Tuning a minibinder against a Rhizobium response regulator receiver domain

The surface this binder covered was a helix bearing exposed aromatic rings and acidic side chains, together with the neighbouring strand and loops. It belongs to a response regulator receiver domain-containing protein from Rhizobium, and the sequence used may be just one domain of that protein. All structures and binding outcomes here are predictions, with no experimental measurements behind them.

Target: MSEVAKLDGKKILIVEDEFFLAVDTAQSLEDAGAHVLGPCGNKDEALRILAEHSPSAALLDINLGDGSDFTVAEALAVRGIPFVFMTGYDLELIPPQFAGVARLQKPMRLRQIVDALETII

Starting binder: GFRQLPETPEQRARMRAAHEVMLEALDRRMREFEARGDDSPEAEREFWREFNEEAMRIFRRYMQ

Modelled complex:
């Protein structure tokens, strides 16, 4: 309850190409009081949303089906929008410019997501 | 990919209803998968592929 209130009214962009995971994460965050932008499953949709909205923060999958493409992370950084990477359990190489970005390893629980987002907002 | 943002209370209610049906489908598929006894990585990948296809069909039905 109190952890959820910390995201009340915050706009959270979700970029995740695994369809059910994207929907489930979005629904969990909306049940927790956040306003979800997306969810979207590819970089073109994410960039379109960023052209029209200013999220408070983002959850961004490292692997968007095209392999390692950090175009969305770069767009978020340029706009000063904080974000958290969502990762699998495999070793994943993140460019040095994003080494300080928090990471959540899948599968994630709502509390872990809320804590990470609250910390960076 | 997704093309819809649930902007209205009605669209949010439809998304919630779709999500509930997806959870029911996942639970059913997981029980069937466990009963088959094949836990190979290939079987798990096929399970998630098939479930995600069903989840997309559910979403389209509810959000149109």
């Amino acid at each position: 309850m109190s952890e959820v209130a910390k995201l009340d009214g915050k706009k959270i962009l979700i970029v995740e190409d695994e369809f059910f995971l994207a929907v489930d994460t979005a629904q969990s965050l909306e049940d927790a009081g956040a306003h979800v932008l997306g969810p979207c499953g590819n970089k073109d949709e994410a960039l379109r949303i960023l052209a029209e909205h200013s999220p408070s923060a983002a959850l961004l999958d490292i692997n968007l089906g095209d392999g390692s493409d950090f175009t969305v992370a770069e767009a978020l950084a340029v706009r000063g929008i904080p974000f958290v990477f969502m990762t699998g359990y495999d070793l994943e190489l993140i460019p040095p410019q994003f080494a300080g970005v928090a990471r959540l390893q899948k599968p994630m629980r709502l509390r872990q997501i809320v804590d990470a987002l609250e910390t960076i907002i | 990919g997704f093309r819809q943002l649930p902007e209205t209370p009605e669209q949010r209610a439809r998304m919630r209803a779709a999500h509930e049906v997806m959870l029911e489908a996942l639970d059913r598929r997981m029980r069937e998968f466990e009963a088959r006894g094949d836990d190979s990585p290939e079987a798990e990948r096929e399970f998630w592929r098939e479930f995600n296809e069903e989840a997309m069909r559910i979403f389209r039905r509810y959000m149109q």

The 64-residue binder had an N-terminal loop and two helices. Helix 1 faced the target's F19, F20, V23, D24, Q27 and D31, helix 2 covered F19 and F20, and the loop reached across to G38, P39 and C40. A script chose the swaps, all in the binder. Each candidate was built from and compared with the best design so far, which I call the reference.

1. Swaps P6I and F59H were predicted to outperform the starting design, and this candidate became the reference. In the loop, P6 had only grazed target G38, while I6 also brushed E30 and V36. On helix 2, histidine kept a ring against target F19. Binder F2 gained a backbone hydrogen bond with target G41, and binder R3 a salt bridge with target E45. Removing proline may have let the loop settle better, but neither swap was tested alone.

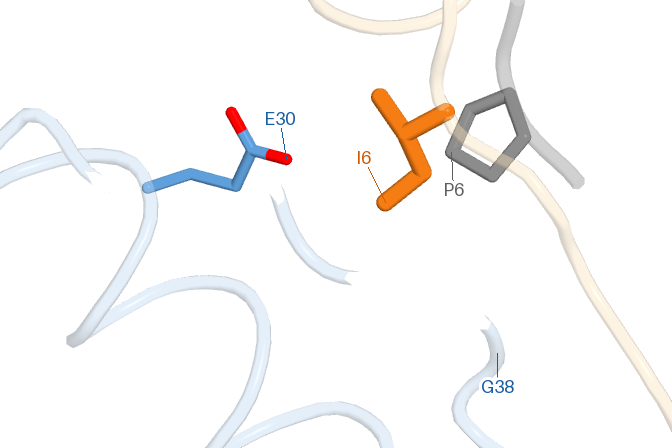
P6I near target E30 and G38, with the old side chain gray, the new one orange and target residues blue, as in all the close-ups. Throughout, dashed lines are the polar contacts of just the one model drawn; the discussion ignores those that don't recur across predictions.

2. Per the model, R16E with H59L probably lowered affinity sharply. No reliable bound arrangement emerged. R16, on helix 1, had leaned on target Q27 and paired with D31, so glutamate would put one negative charge beside another. That is a plausible cause, although the ring facing target F19 disappeared too.

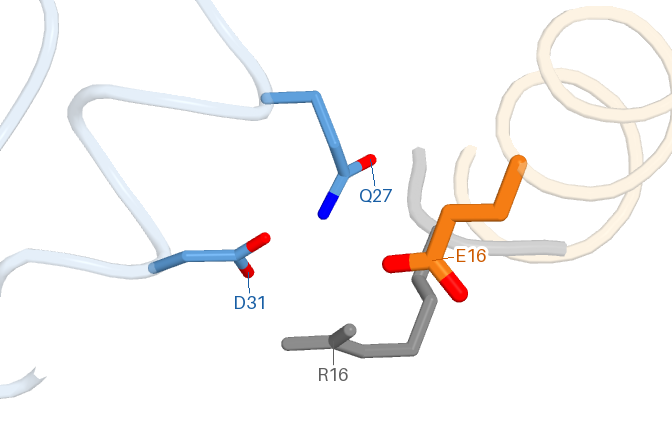
R16E with target Q27 and D31.

3. Summary for F2R and R16K: a predicted improvement, and the new reference. Lysine preserved the contact with target Q27 and the salt bridge to D31. R2 gave up phenylalanine's packing on target D17, F19, A22, C40 and G41, along with the G41 hydrogen bond, and merely skimmed E45. Binder R3 left E45 to hydrogen-bond with the backbone of target P39, while binder Q4 lost its own bond there. These contacts do not readily explain the gain.

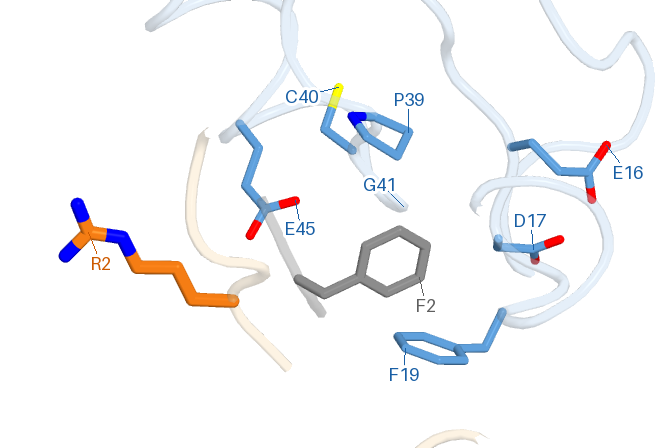
F2R with target D17, F19, P39, C40, G41 and E45.

4. The set R2L, L5M, K16R and A55G was predicted to fall far behind the reference. The binder could not be placed with confidence. Loop residues R2 and L5 had made only light contacts, and arginine at 16 had reached target D31 before. A55G is my suspect, since glycine removes the methyl group resting on target F19 and tends to destabilize helices.

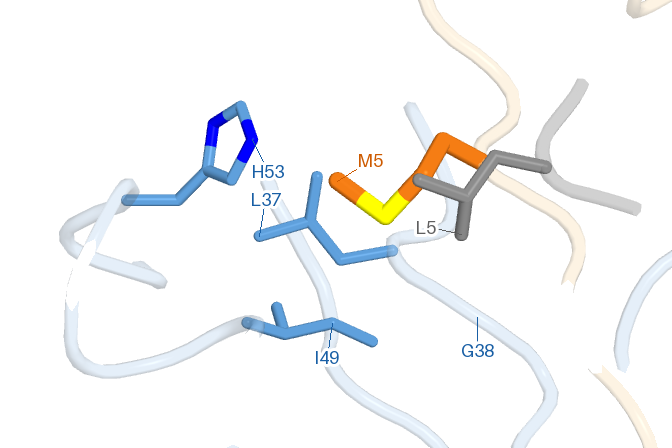
L5M with target L37, G38, I49 and H53.

5. Per the model, G1L with N52Q probably weakened binding a great deal. The terminal glycine had brushed target N42 and E45, whereas leucine found no lasting contact. On helix 2, glutamine kept asparagine's hydrogen bond to the backbone of target F20. So little changed that the size of the loss remains unexplained.

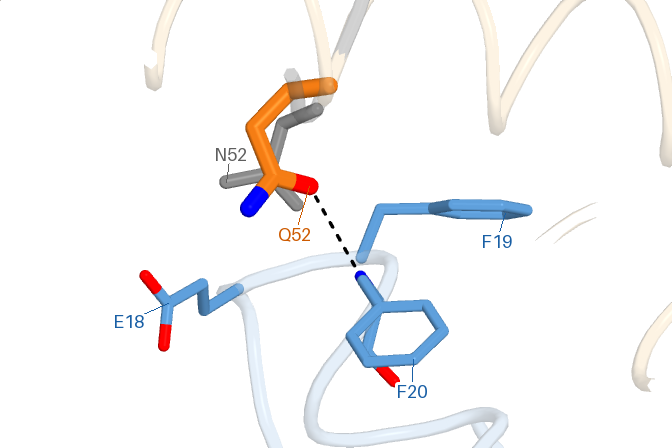
N52Q with target E18, F19 and F20.

6. Summary for I6Q and L23I: a large predicted setback. The complex was too uncertain to read. I6 had lightly touched target G38, and L23, on helix 1, had grazed F20 and D24. Glutamine makes the loop more polar and beta-branched isoleucine suits helices less well than leucine, so binder shape may have mattered more than those slight contacts.

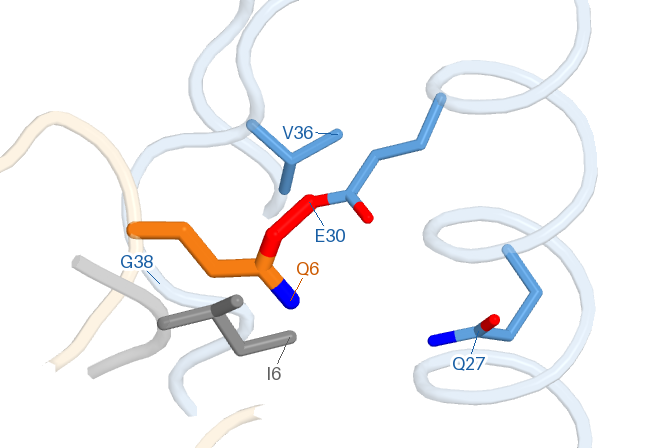
I6Q with target Q27, E30, V36 and G38.

7. Swaps K16E and F51L left the candidate well below the reference in predicted binding. No dependable complex appeared. As in candidate 2, an acid replaced the positive partner of target D31, which again suggests repulsion. Helix 2 simultaneously lost a ring that had rested against target F20, so the effects could not be separated.

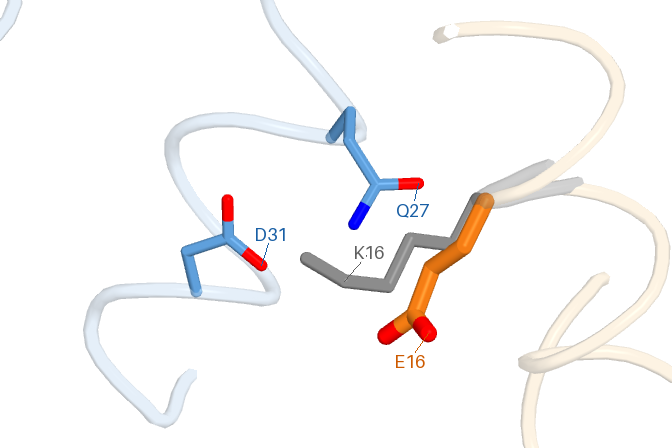
K16E, laid onto the earlier design's pose, with target Q27 and D31.

8. Per the model, K16N with M56I probably cut affinity substantially. Short, neutral asparagine lost the salt bridge to target D31 and hardly reached Q27, while I56 still sat against F19. Binder R3 lost its bond to target P39, and binder M22 came off V23. New contacts, from binder L23 to target F20 and binder N52 to the F19 backbone, apparently did not compensate. This hints that the positive charge itself was useful.

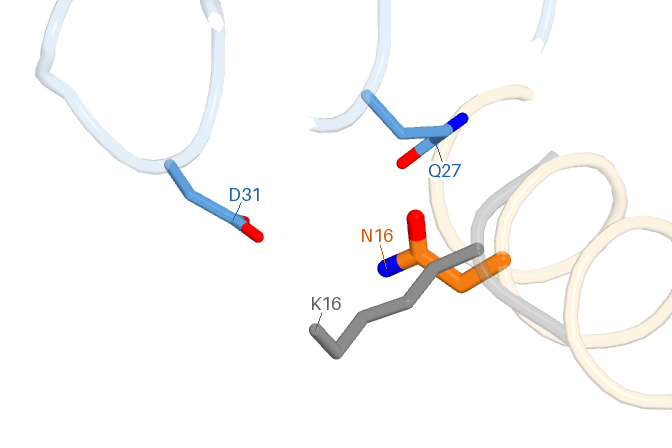
K16N with target Q27 and D31.

9. Summary for I6A and L26S: a major setback in predicted binding. The model settled on no clear placement. L26, on helix 1, had helped cover target F20, and small, polar serine would leave that ring more exposed. Alanine also trimmed a loop side chain that had lain near target G38.

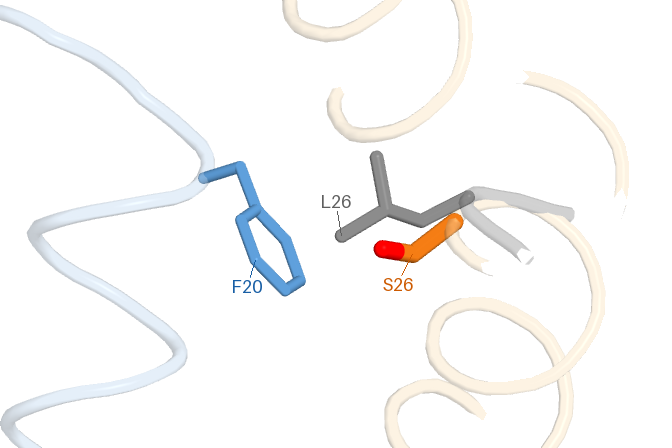
L26S, laid onto the earlier design's pose, with target F20.

10. The set R3Y, I6M, M22F and M56F was predicted to underperform the reference badly. Its docking was unresolved. R3 had lain against target F19, P39 and C40, I6 near G38, M22 against F20 and V23, and M56 against F19. Replacing flexible side chains with rigid rings may have crowded the interface.

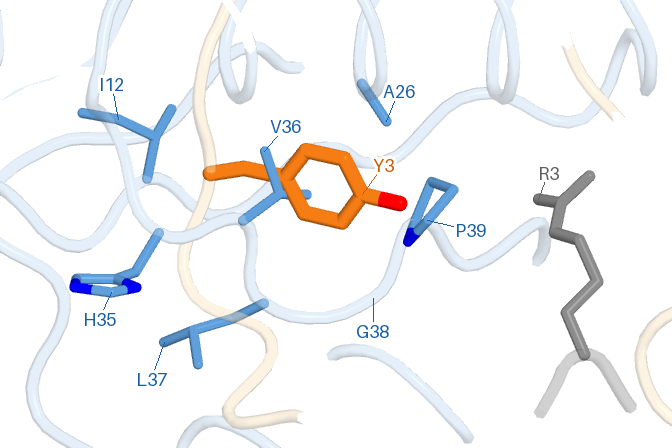
R3Y, laid onto the earlier design's pose, with target A26, H35, V36, L37, G38 and P39.

11. Per the model, L23P with F51L probably reduced affinity severely. There was no trustworthy complex. Both positions had faced target F20, though L23 only lightly. Proline lacks the backbone NH that a helix needs, so distortion of helix 1 seems likelier to have mattered than the smaller side chain at 51.

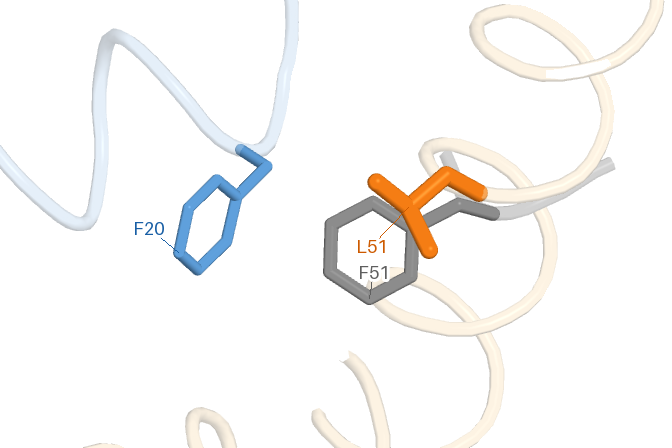
F51L, laid onto the earlier design's pose, with target F20.

12. Summary for R2L and H59V: a steep predicted loss. L2 lay against target P39 instead of skimming E45, and V59 still met F19. Binder L23 gained packing on target F20, but binder R3 lost its hydrogen bond to P39. That bond or the ring at 59 may have mattered, though the contacts leave the cause open.

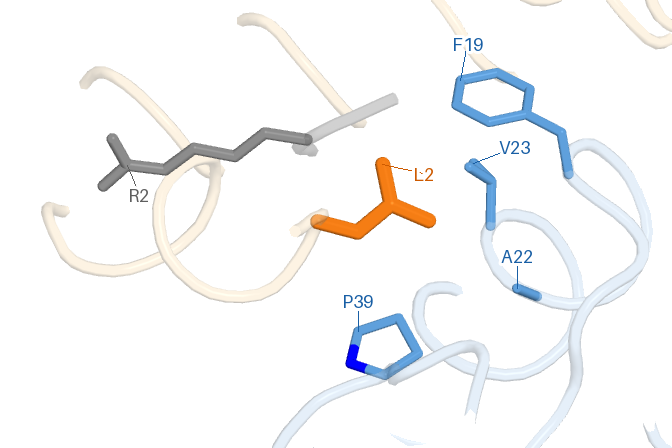
R2L, with the old binder laid onto the new pose, near target F19, A22, V23 and P39.

13. Swaps R3S and A55L put predicted binding far below that of the reference. No convincing binding mode was found. Serine could hardly reproduce R3's reach across target F19, P39 and C40, and leucine added bulk where alanine already touched F19. Either a gap or a clash could have been responsible.

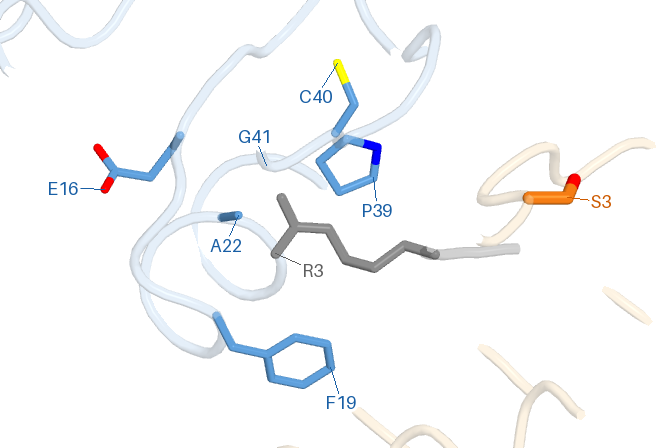
R3S, laid onto the earlier design's pose, with target E16, F19, A22, P39, C40 and G41.

14. Per the model, G1A, R3E, L5D and A55Q probably lowered affinity greatly. The binder's position was again uncertain. Its loop lost R3's side chain at target P39 and L5's light touch on G38 and I49, and now brought added negative charge toward an acidic target. Glutamine also enlarged the residue next to target F19.

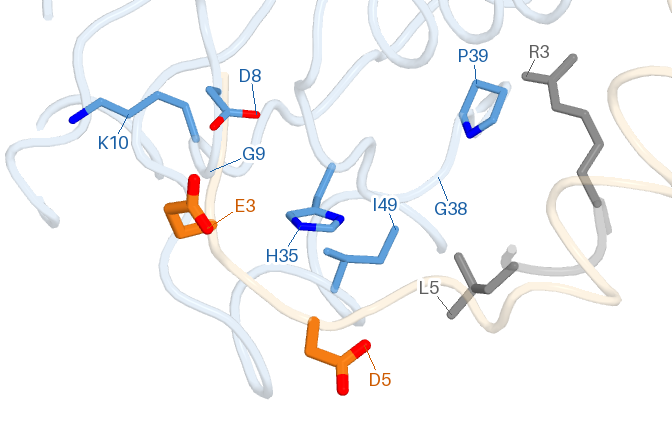
R3E and L5D, laid onto the earlier design's pose, with target K10, H35, G38, P39 and I49.

15. Summary for R2I and K16M: a big step back in predicted binding. The model gave no firm arrangement. Methionine has roughly lysine's reach but cannot form a salt bridge with target D31, consistent with charge mattering at 16. However, R2I also removed a positive charge, near target E45.

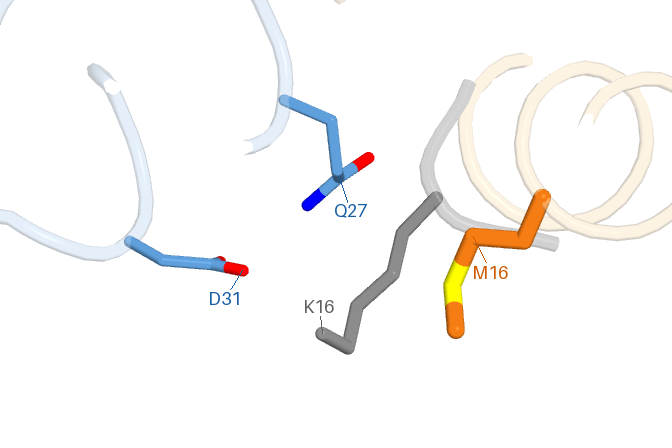
K16M with target Q27 and D31.

16. The set R12Y, K16E, H19F and M22L was predicted to trail the reference by a wide margin. No credible complex resulted. All the swaps fell on helix 1, removing the positive charge near target E30, reversing the one at D31, deleting the hydrogen-bonding group for D24 and reshaping the contact with F20 and V23. Together they probably spoiled the match to the target's acidic helix.

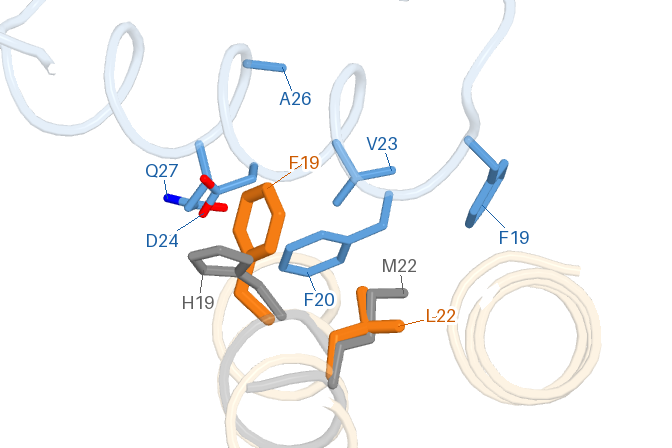
H19F and M22L, laid onto the earlier design's pose, with target F19, F20, V23, D24 and Q27.

17. Per the model, L5V, A55I, M56F and H59L probably weakened binding drastically. The fit could not be pinned down. Positions 55, 56 and 59 had all pressed on target F19, and the bulkier residues at 55 and 56 may have left it too little room. Valine shortened a loop residue that had only grazed target G38 and I49.

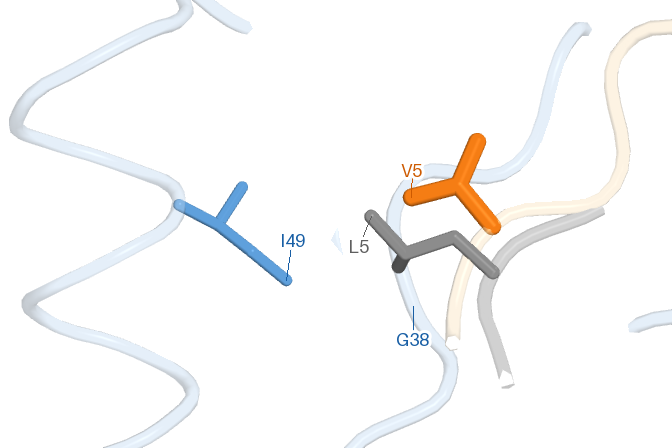
L5V, laid onto the earlier design's pose, with target G38 and I49.

18. Summary for R2F, R3S, Q4I and V21E: a predicted gain, making this candidate the reference. F2 recovered its packing on target D17, F19, A22, C40 and G41 and its backbone bond to G41. S3 lay against target E45, leaving F19 and P39 to I4, which also formed a backbone bond with P39 where Q4 had had no stable contact. Position 21 stayed off the interface, while binder M15 and L23 gained packing on target V23 and F20, respectively. R3S had also appeared in candidate 13, so its effect may depend on neighbours taking over arginine's contacts.

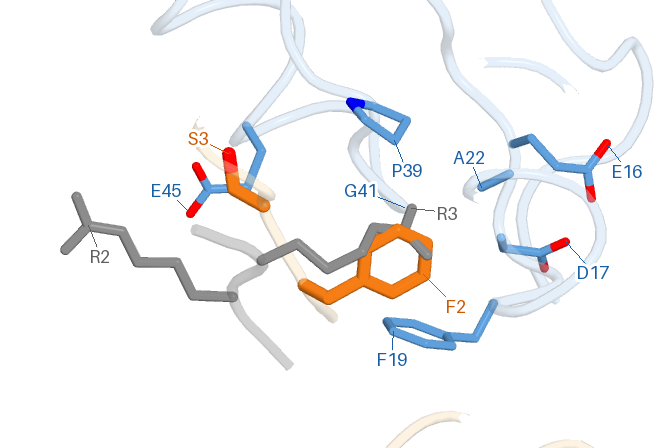
R2F and R3S with target D17, F19, A22, P39, G41 and E45.

19. Swaps I6P, K16R, F51L and M56Q roughly matched the reference in predicted binding and were not kept. P6 grazed only target G38, where I6 had also brushed A26, E30, V36 and P39. R16 retained the D31 salt bridge without packing on Q27, and L51 and Q56 still covered target F20 and F19. Binder L5 picked up target L37 and binder A55 picked up F20, which binder L23 lost. F51L was tolerated here, which points toward its companion swaps in candidates 7 and 11.

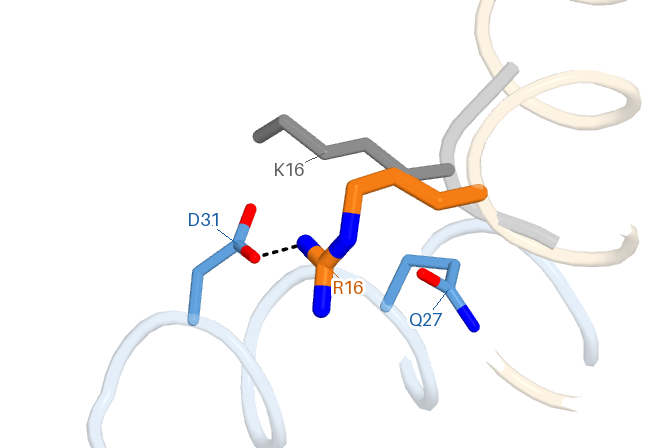
K16R with target Q27 and D31.

Candidate 18 was the best overall, with a confidently modelled interface and far better predicted binding than the start. It carried R3S, Q4I, P6I, R16K, V21E and F59H, with position 2 back at phenylalanine.

Final binder: GFSILIETPEQRARMKAAHEEMLEALDRRMREFEARGDDSPEAEREFWREFNEEAMRIHRRYMQ

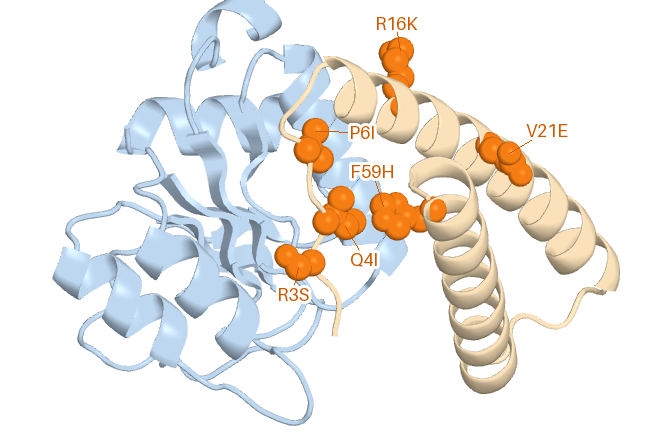
The final complex, with the target pale blue, the binder pale orange and side chains that differ from the start as orange spheres.

The predictions favor a binder that closely covers the target's F19 and F20. Binder M22, L23, L26 and F51 gave F20 a hydrophobic cover, and N52 hydrogen-bonded to its backbone. Around F19, the preference appeared to be alanine at 55 and a ring at 59, with some latitude at 56, as there was at 51.

Along the target's acidic helix, the predictions favor lysine or arginine at binder position 16 for D31, with H19 hydrogen-bonding to D24 and R12 pairing with E30. In the binder's loop, the best arrangement had hydrophobic F2 and I4 against the target, their backbones bonded to its G41 and P39.

The changes to avoid appear to be an acidic or neutral residue at binder position 16, extra bulk at 55, proline or glycine within the helices, and a small polar residue at 26. Every candidate combined several swaps, so these preferences remain inferences.